Student: Which surface of the target, the ribonuclease P protein component, does this antibody Fv cover?

Target sequence: MSRSQGKFKINKKDIIRNKNEIKDLFLNGNRFIYSNLTIIYKPDGEPGVGFFASKKLKGAVKRNRVKRILREAYRMNKEVFMGFKVIFYAQSLLDAEEVLKAFQAFKKGVRNGK

Starting design: VH: QVQLVQSGAEVKKPGASVKVSCKASGYTGTRYVISWVRQAPGQGLEWMGVIYYNDYTEYAQKLQGRVTMTTDTSTSTAYMELRSLRSDDTAVYYCARDETNPFDVWGQGTTVTVSS VL: DIQMTQSPSSLSASVGDRVTITCRASEDIILVVSWYQQKPGKAPKLLIYADSRLHTGVPSRFSGSGSGTDFTLTISSLQPEDFATYYCQQVLGAITFGQGTKLEIK

In silico complex, binder last:
Amino acid sequence: MSRSQGKFKINKKDIIRNKNEIKDLFLNGNRFIYSNLTIIYKPDGEPGVGFFASKKLKGAVKRNRVKRILREAYRMNKEVFMGFKVIFYAQSLLDAEEVLKAFQAFKKGVRNGK
Amino acid sequence: QVQLVQSGAEVKKPGASVKVSCKASGYTGTRYVISWVRQAPGQGLEWMGVIYYNDYTEYAQKLQGRVTMTTDTSTSTAYMELRSLRSDDTAVYYCARDETNPFDVWGQGTTVTVSS
Amino acid sequence: DIQMTQSPSSLSASVGDRVTITCRASEDIILVVSWYQQKPGKAPKLLIYADSRLHTGVPSRFSGSGSGTDFTLTISSLQPEDFATYYCQQVLGAITFGQGTKLEIK
């Protein structure tokens, strides 16, 4: 299959792949640390999401697995990041429970602080 | 211009605790994310942890279990408490604003001396 | 945690010299390296962030470069006020600093 056909899709236009957009988030965004996950975020009227994994995760299988877990958690919880462009950077394997805890921490620490 | 002003020097015995304050002044309505960094005499900089809004924290693994960071938003003040002090905790302790420009604003430092 | 290994540990140079200080990261990183200047008895001062971006008010003789694991701070023409200790820092996850480079007058 050339495209994912999941139940809830991330709009293709919302995926941040452009090097300049990634650079913009690193230059103009803030960092939120939760254990081995870093969330880089910036206020923006348009949604945007990027998924990264450390090269210390040996092999493409592990990196793709953690990216998929992050992608699925984002897709099901987009409201947590409403009003932001975000990059998720995983420095280790993370399971879905850990990722959801990180999302709740972000909601409390960033969104609910207004 | 934002400034971070820290509490004064402390002398402690091994086993005691210390709590350092870091008050933001010149604040213009945005909340600040605060990191804490220490520097032992003649040594480099060591990150201790970060505190976000609503007291969410992440601590350096080495200090997990001995450090607590809190904020008081009504006074724009961050606190760092280090417990079970040892002689190698002797250092200058800094708070720093941790925003888009990492650590663009630093407190003046608080000297903590742990001596028997 | 990502370790930053800084070299040299100390360096002697003259006013007007070009100076280069390097940091090596324990894994590939991008856009997360900062450089600080610290004078005795003072807090560090941000010079460079995001590998190569000059912080507001920092003289243009300071520059940062690098990619992958190798990062460099360059001072193109040393001034008397540049004699200090310099630290690199990475900010991806748990923050770590290089060990410092003391830059002394020759």
């Amino acid at each position: 299959m050339s495209r994912s056909q999941g139940k809830f899709k991330i709009n293709k236009k919302d995926i941040i792949r452009n090097k300049n957009e990634i650079k913009d988030l690193f230059l103009n965004g803030n960092r939120f640390i939760y254990s081995n996950l870093t969330i880089i975020y910036k206020p923006d009227g348009e949604p945007g999401v990027g998924f990264f994994a450390s090269k210390k995760l040996k092999g493409a299988v592990k990196r793709n697995r953690v990216k998929r877990i992050l992608r699925e958690a984002y897709r099901m919880n987009k409201e947590v990041f409403m009003g932001f462009k975000v990059i998720f950077y995983a420095q280790s394997l993370l399971d879905a429970e850990e990722v959801l805890k990180a999302f709740q921490a972000f909601k409390k620490g960033v969104r609910n602080g207004k | 211009q934002v400034q971070l002003v820290q509490s004064g020097a402390e002398v402690k015995k091994p086993g005691a605790s210390v709590k350092v304050s870091c008050k933001a002044s010149g604040y213009t309505g945005t909340r600040y994310v605060i990191s804490w960094v220490r520097q032992a005499p003649g040594q480099g900089l060591e990150w201790m942890g970060v505190i976000y809004y609503n007291d969410y924290t992440e601590y350096a693994q080495k200090l997990q279990g001995r450090v607590t960071m809190t904020t008081d938003t009504s006074t724009s003040t961050a606190y760092m408490e280090l417990r079970s002090l040892r002689s190698d905790d002797t250092a200058v302790y800094y708070c720093a604003r941790d925003e888009t420009n990492p650590f663009d604003v630093w407190g003046q430092g608080t000297t903590v001396t742990v001596s028997s | 945690d990502i370790q930053m290994t800084q070299s040299p540990s100390s360096l002697s140079a003259s006013v007007g010299d070009r100076v280069t200080i390097t940091c090596r990261a324990s894994e590939d990183i991008i856009l997360v390296v900062s450089w600080y200047q610290q004078k005795p008895g003072k807090a560090p001062k941000l010079l460079i962030y995001a590998d190569s971006r000059l912080h507001t008010g920092v003289p243009s003789r300071f520059s940062g470069s690098g990619s992958g694991t190798d990062f460099t701070l360059t001072i193109s023409s040393l001034q008397p006020e540049d004699f200090a200790t310099y630290y690199c820092q990475q900010v991806l996850g748990a923050i770590t600093f290089g060990q410092g480079t003391k830059l002394e007058i020759k």

Tutor: It covers the strand from Gly29 to Tyr34, the helix before it, parts of neighboring strands, the loop around Lys55 and the C-terminal helix. Target residues have no prefix, while H: and L: mark the binder's heavy and light chains, each numbered sequentially. All structures and binding outcomes here are computed predictions, not experimental measurements.

Student: What happens in the first trial, H:p.Glu58Leu in CDR-H2?

Tutor: Predicted affinity decreases sharply. H:Glu58 lies against Ile33 and Tyr34 and hydrogen-bonds to the Ser35 backbone. A leucine side chain cannot form that bond, which may be why the variant has no reliable placement on the target. The starting design stays.

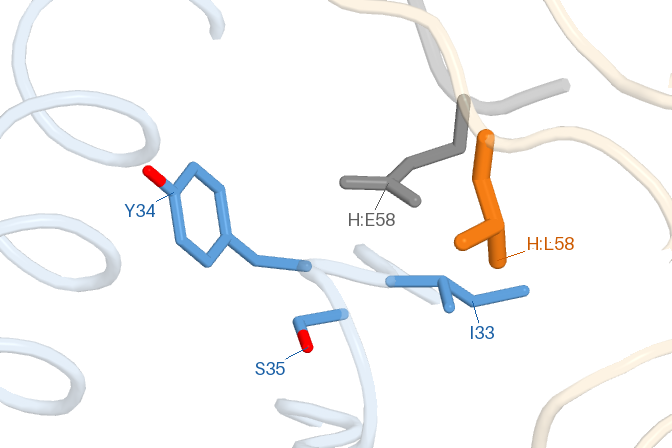
H:p.Glu58Leu beside Ile33, Tyr34 and Ser35, with the old side chain gray, the new one orange and target residues blue. The close-ups each come from a single predicted structure, whose polar contacts are dashed; only those that persist from model to model count as bonds in the text.

Student: And H:p.Asp98Ile, in CDR-H3?

Tutor: It ranks far lower than the start. H:Asp98 forms a salt bridge with Arg31, and with isoleucine the docking becomes uncertain. The target's positive charge probably needs a partner that a hydrocarbon cannot supply.

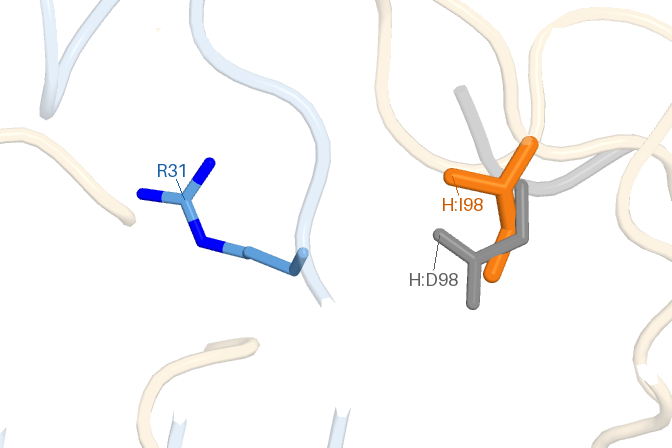
H:p.Asp98Ile next to target Arg31.

Student: How does H:p.Tyr52Asp in CDR-H2 fare?

Tutor: The calculation strongly disfavors it. H:Tyr52 rests on Phe32 and hydrogen-bonds to the backbone of Arg31 and Ile33. Aspartate yields no dependable complex, plausibly because it lacks both the ring and the reach.

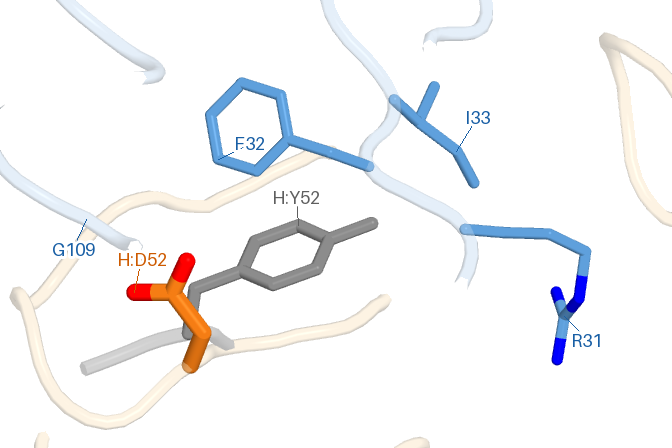
H:p.Tyr52Asp laid onto the earlier design's pose, with target Arg31, Phe32, Ile33 and Gly109.

Student: What about L:p.Ile30Thr in CDR-L1?

Tutor: Predicted affinity increases, making this the best design so far. Either residue only grazes Phe26. Elsewhere, the backbone hydrogen bond to Thr38 passes from L:Gly93 to L:Leu92, and H:Arg31 leaves Gly113. These shifts do not clearly explain the gain.

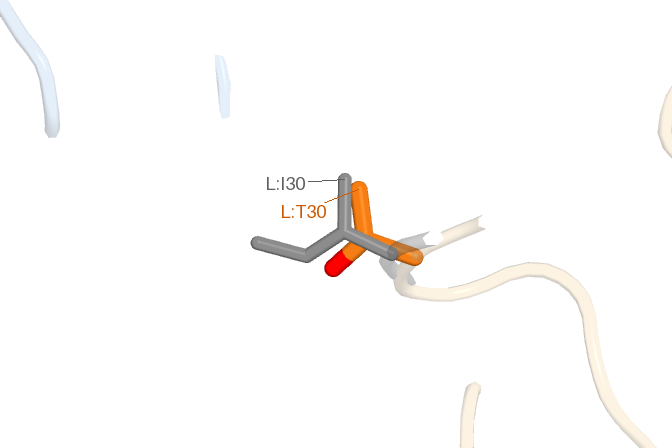
L:p.Ile30Thr, with no target residue close enough to draw.

Student: With L:Thr30 carried forward, what does its neighbor's mutation, L:p.Leu31Gly, do?

Tutor: The modelled interface deteriorates severely. L:Leu31 nestles against Lys23 and Phe26 on the helix, whereas the glycine variant finds no convincing binding position. Losing the nonpolar side chain is a likely cause, and glycine may also loosen the loop.

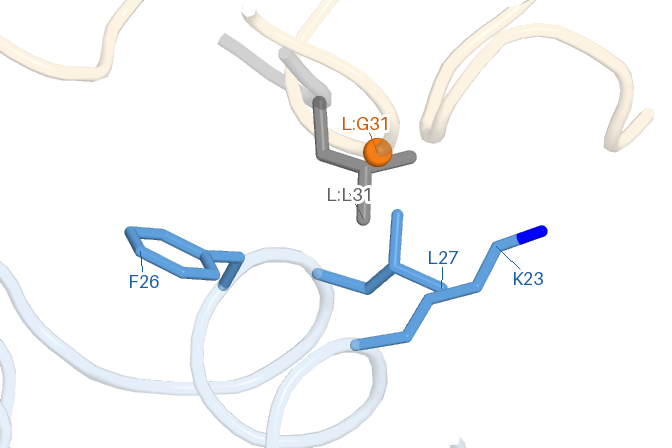
L:p.Leu31Gly facing target Lys23, Phe26 and Leu27.

Student: How does H:p.Glu58Leu do on the design containing L:Thr30?

Tutor: It ranks lower than the best design so far, though the drop is smaller than before. Leucine keeps the Ile33 contact but loses Tyr34 and the Ser35 backbone bond. A new hydrogen bond from L:Arg53 to Asn28 apparently cannot compensate. Both trials suggest that glutamate's polar tip matters here.

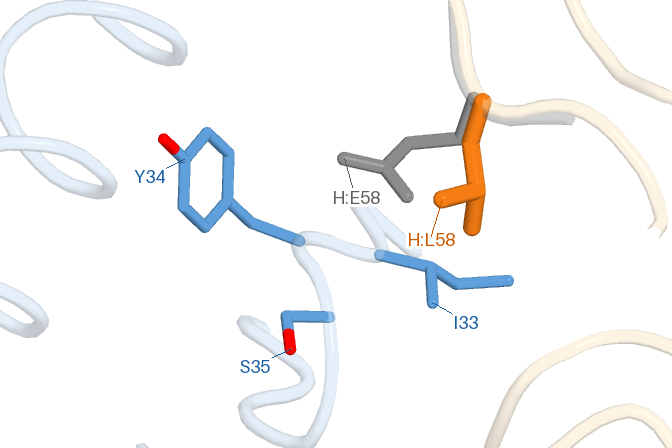
H:p.Glu58Leu alongside target Ile33, Tyr34 and Ser35.

Student: What comes of H:p.Asn101Pro in CDR-H3?

Tutor: Predicted affinity increases greatly, and the mutation is kept. Neither residue has a steady target contact, but neighboring H:Thr100 gains a hydrogen bond to the Gly29 backbone. Proline restricts backbone motion, so it may hold the loop in a shape that suits the start of the strand.

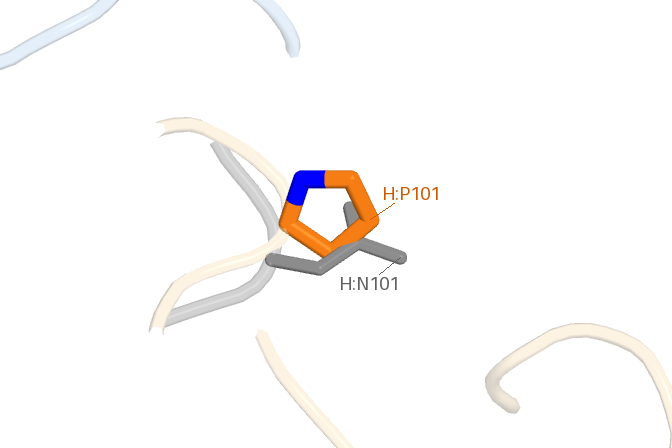
H:p.Asn101Pro, with no target residue near enough to be shown.

Student: And H:p.Tyr56Ile in CDR-H2?

Tutor: The modelled interface improves, so this joins the best design so far. Tyrosine contacts Phe32, Tyr34 and Ala105. Isoleucine keeps Phe32 and trades the others for Lys108 and Gly109. A compact, branched hydrophobe seems to fit better where the strand meets the C-terminal helix.

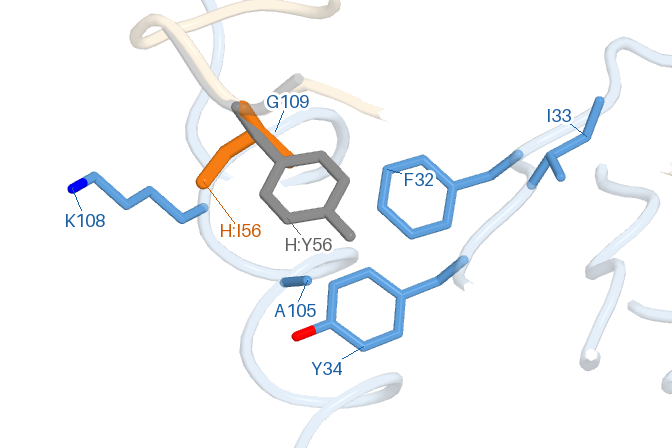
H:p.Tyr56Ile among target Phe32, Tyr34, Ala105, Lys108 and Gly109.

Student: Where does L:p.Ala94Leu in CDR-L3 rank?

Tutor: About level with the best design so far, so alanine stays. Alanine only brushes Ile33, and leucine brushes Ile33 and Ser35. The added bulk appears to find no substantial packing.

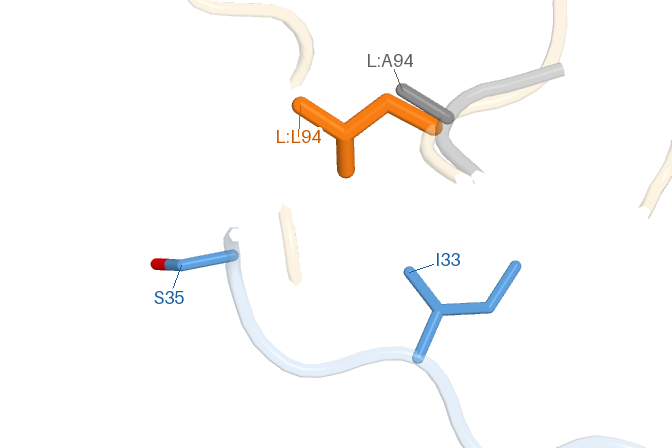
L:p.Ala94Leu near target Ile33 and Ser35.

Student: What is the effect of H:p.Asn54Asp in CDR-H2?

Tutor: Predicted affinity is essentially unchanged, and asparagine remains. H:Asn54 hydrogen-bonds to the backbone of Lys108 and Asn112, while aspartate, lacking the amide donor, simply leans on Lys108. Its negative charge near that lysine might offset the lost bonds.

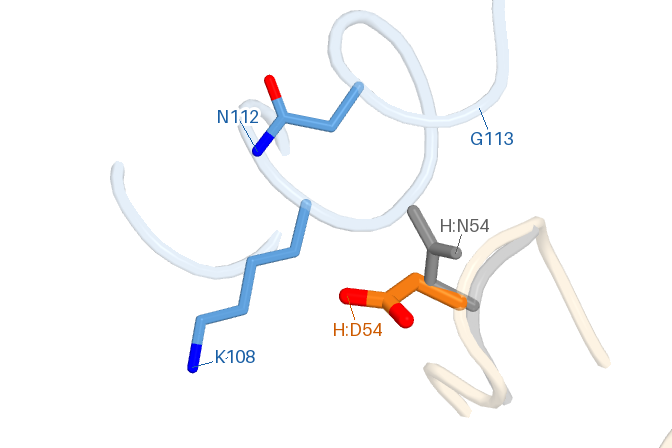
H:p.Asn54Asp with target Lys108, Asn112 and Gly113.

Student: How about the framework mutation L:p.Tyr49Val?

Tutor: It is disfavored by the calculation. Both residues scarcely reach Leu27. Elsewhere, H:Tyr53 gains contact with Lys114, and H:Thr100 and L:Arg53 gain hydrogen bonds to the backbones of Asn30 and Leu27, respectively, but L:Leu92 loses its bond to Thr38. The tyrosine may support the surrounding loops, though the contacts leave the cause unsettled.

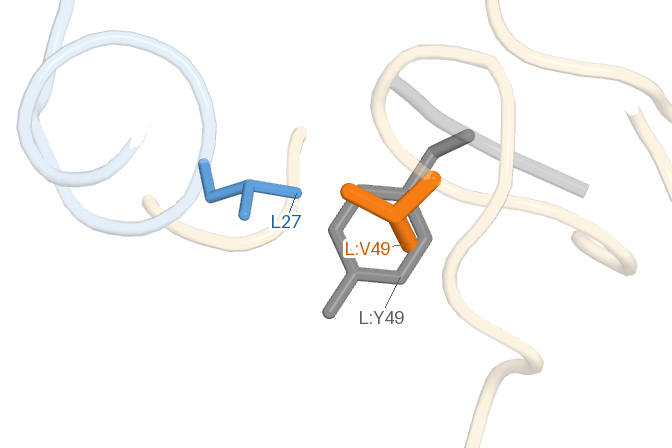
L:p.Tyr49Val beside target Leu27.

Student: What does H:p.Tyr52Glu give?

Tutor: A large decrease in predicted affinity. In the best design so far, H:Tyr52 sits against Phe32 and Gly109 and hydrogen-bonds to the Ile33 backbone. Glutamate is longer than aspartate, yet it too gives no trustworthy docking. This suggests that the site suits an aromatic ring much better than a carboxylate.

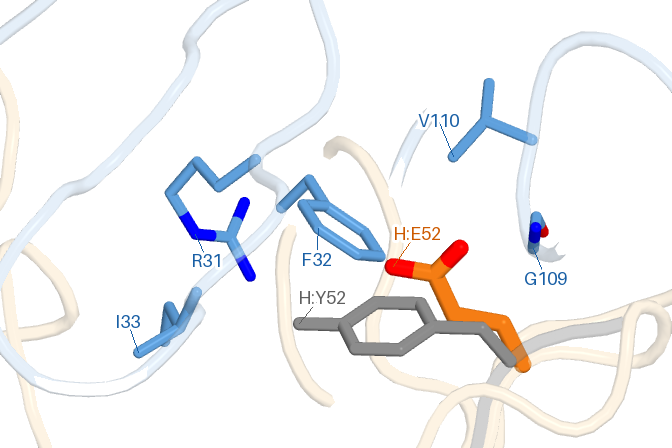
H:p.Tyr52Glu laid onto the earlier design's pose, near target Arg31, Phe32, Ile33, Gly109 and Val110.

Student: And H:p.Asn54Gly?

Tutor: It ranks about the same and is not adopted. Glycine gives up the bonds to Lys108 and Asn112 and hardly meets Lys108 at all. It has no charge to compensate, so the simpler reading of both trials here is that those bonds contribute little overall.

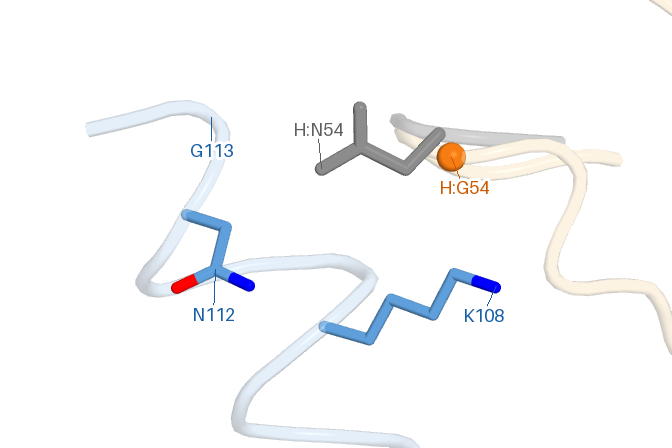
H:p.Asn54Gly near target Lys108, Asn112 and Gly113.

Student: What happens next door with H:p.Tyr53Pro?

Tutor: The calculation has no clear preference, so tyrosine stays. Proline preserves the packing against Gly109 and Gly113 but loses the backbone-to-backbone hydrogen bond with Gly109. H:Ile56 picks up Tyr34, while H:Tyr52 loses Gly109 and H:Glu99 loses its backbone bond to Arg31. The ring at H:53 seems dispensable.

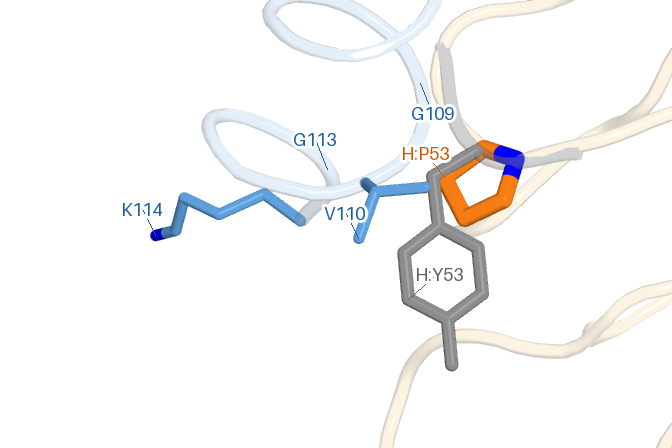
H:p.Tyr53Pro with target Gly109, Val110, Gly113 and Lys114.

Student: How does H:p.Pro102Ile in CDR-H3 turn out?

Tutor: The modelled interface deteriorates. Proline only skims Arg31, and isoleucine makes no consistent target contact. However, Arg31 also loses its salt bridge with H:Asp98 and its hydrogen bond with the H:Glu99 backbone. This proline probably shapes the loop that presents those partners.

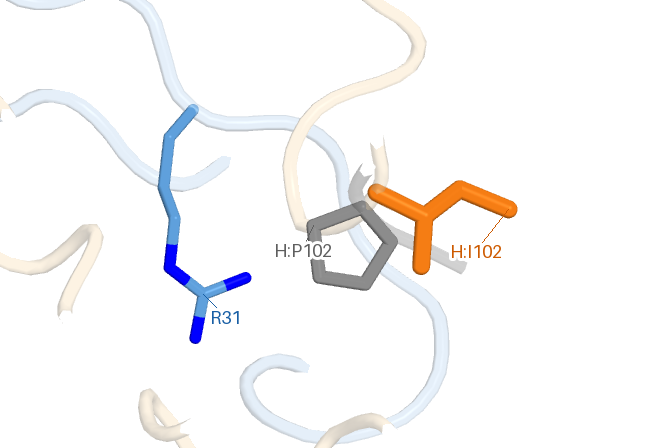
H:p.Pro102Ile near target Arg31.

Student: What about L:p.Leu31Val?

Tutor: It ranks lower. Leucine reaches Lys23 and Phe26, but valine maintains no target contact. L:Glu27 also exchanges its salt bridge with Lys56 for a hydrogen bond to Tyr89. Together with the glycine trial, this suggests that the position needs length as well as hydrophobicity.

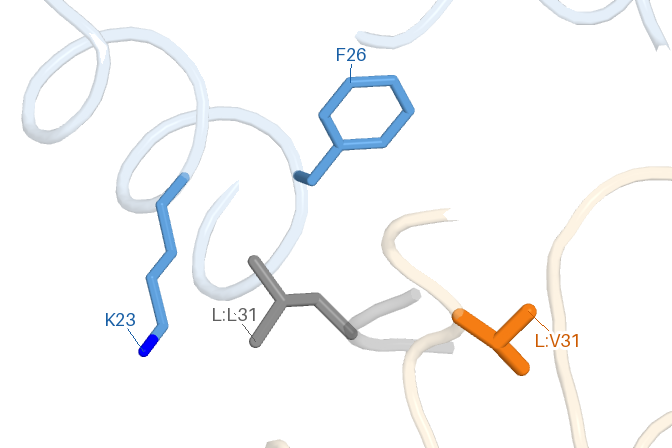
L:p.Leu31Val opposite target Lys23 and Phe26.

Student: And H:p.Thr100Ser in CDR-H3?

Tutor: Predicted affinity holds roughly steady, and threonine is retained. Threonine touches Asn28 and hydrogen-bonds to the Gly29 backbone and to Asn30. Serine keeps only the bond from its own backbone to Asn30, but adds one to the Leu27 backbone. The hydroxyl seems able to use alternative partners.

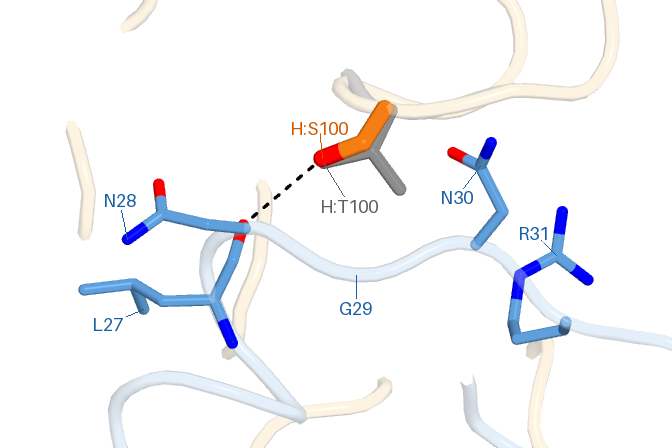
H:p.Thr100Ser along target Leu27, Asn28, Gly29, Asn30 and Arg31.

Student: Which design is best overall?

Tutor: The one carrying L:p.Ile30Thr + H:p.Asn101Pro + H:p.Tyr56Ile. It ranks far higher than the start, and its interface is predicted with confidence.

Final design: VH: QVQLVQSGAEVKKPGASVKVSCKASGYTGTRYVISWVRQAPGQGLEWMGVIYYNDITEYAQKLQGRVTMTTDTSTSTAYMELRSLRSDDTAVYYCARDETPPFDVWGQGTTVTVSS VL: DIQMTQSPSSLSASVGDRVTITCRASEDITLVVSWYQQKPGKAPKLLIYADSRLHTGVPSRFSGSGSGTDFTLTISSLQPEDFATYYCQQVLGAITFGQGTKLEIK

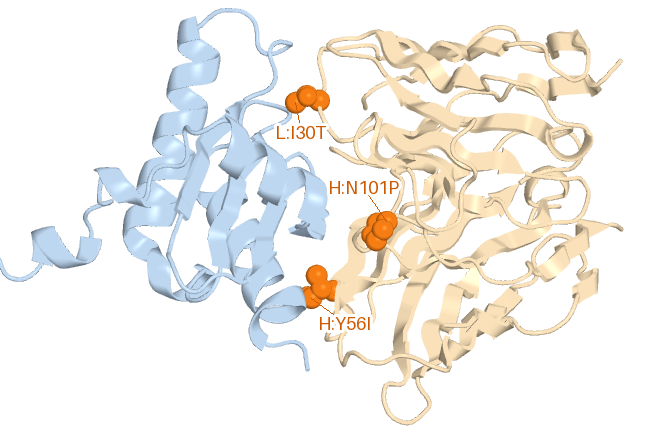
The whole final complex, with the target pale blue, the binder pale orange and side chains that differ from the start as orange spheres.

Student: So what does this target want from a binder?

Tutor: Along the strand, the predictions favor an aromatic H:Tyr52 against Phe32, an acidic H:Asp98 opposite Arg31, and H:Glu58 accepting a hydrogen bond from the Ser35 backbone. At the helices they favor hydrophobes of suitable shape: L:Leu31, long enough to reach Lys23 and Phe26, and a compact H:Ile56 between Phe32 and Gly109. L:Glu27 and L:Asp28 pair with Lys56 and Lys55, though no trial tests them directly.

Residues with little target contact matter too. The calculation prefers prolines at H:101 and H:102, probably for loop shape, along with threonine at L:30 and tyrosine at L:49. It tolerates the mutations tried at H:53, H:54, H:100 and L:94, so a modelled hydrogen bond does not by itself make a residue essential.

The predictions argue against replacing the acids at H:58 and H:98 with hydrophobes, putting an acid at H:52, shortening L:31, or giving up H:Pro102 or L:Tyr49 merely because they hardly contact the target.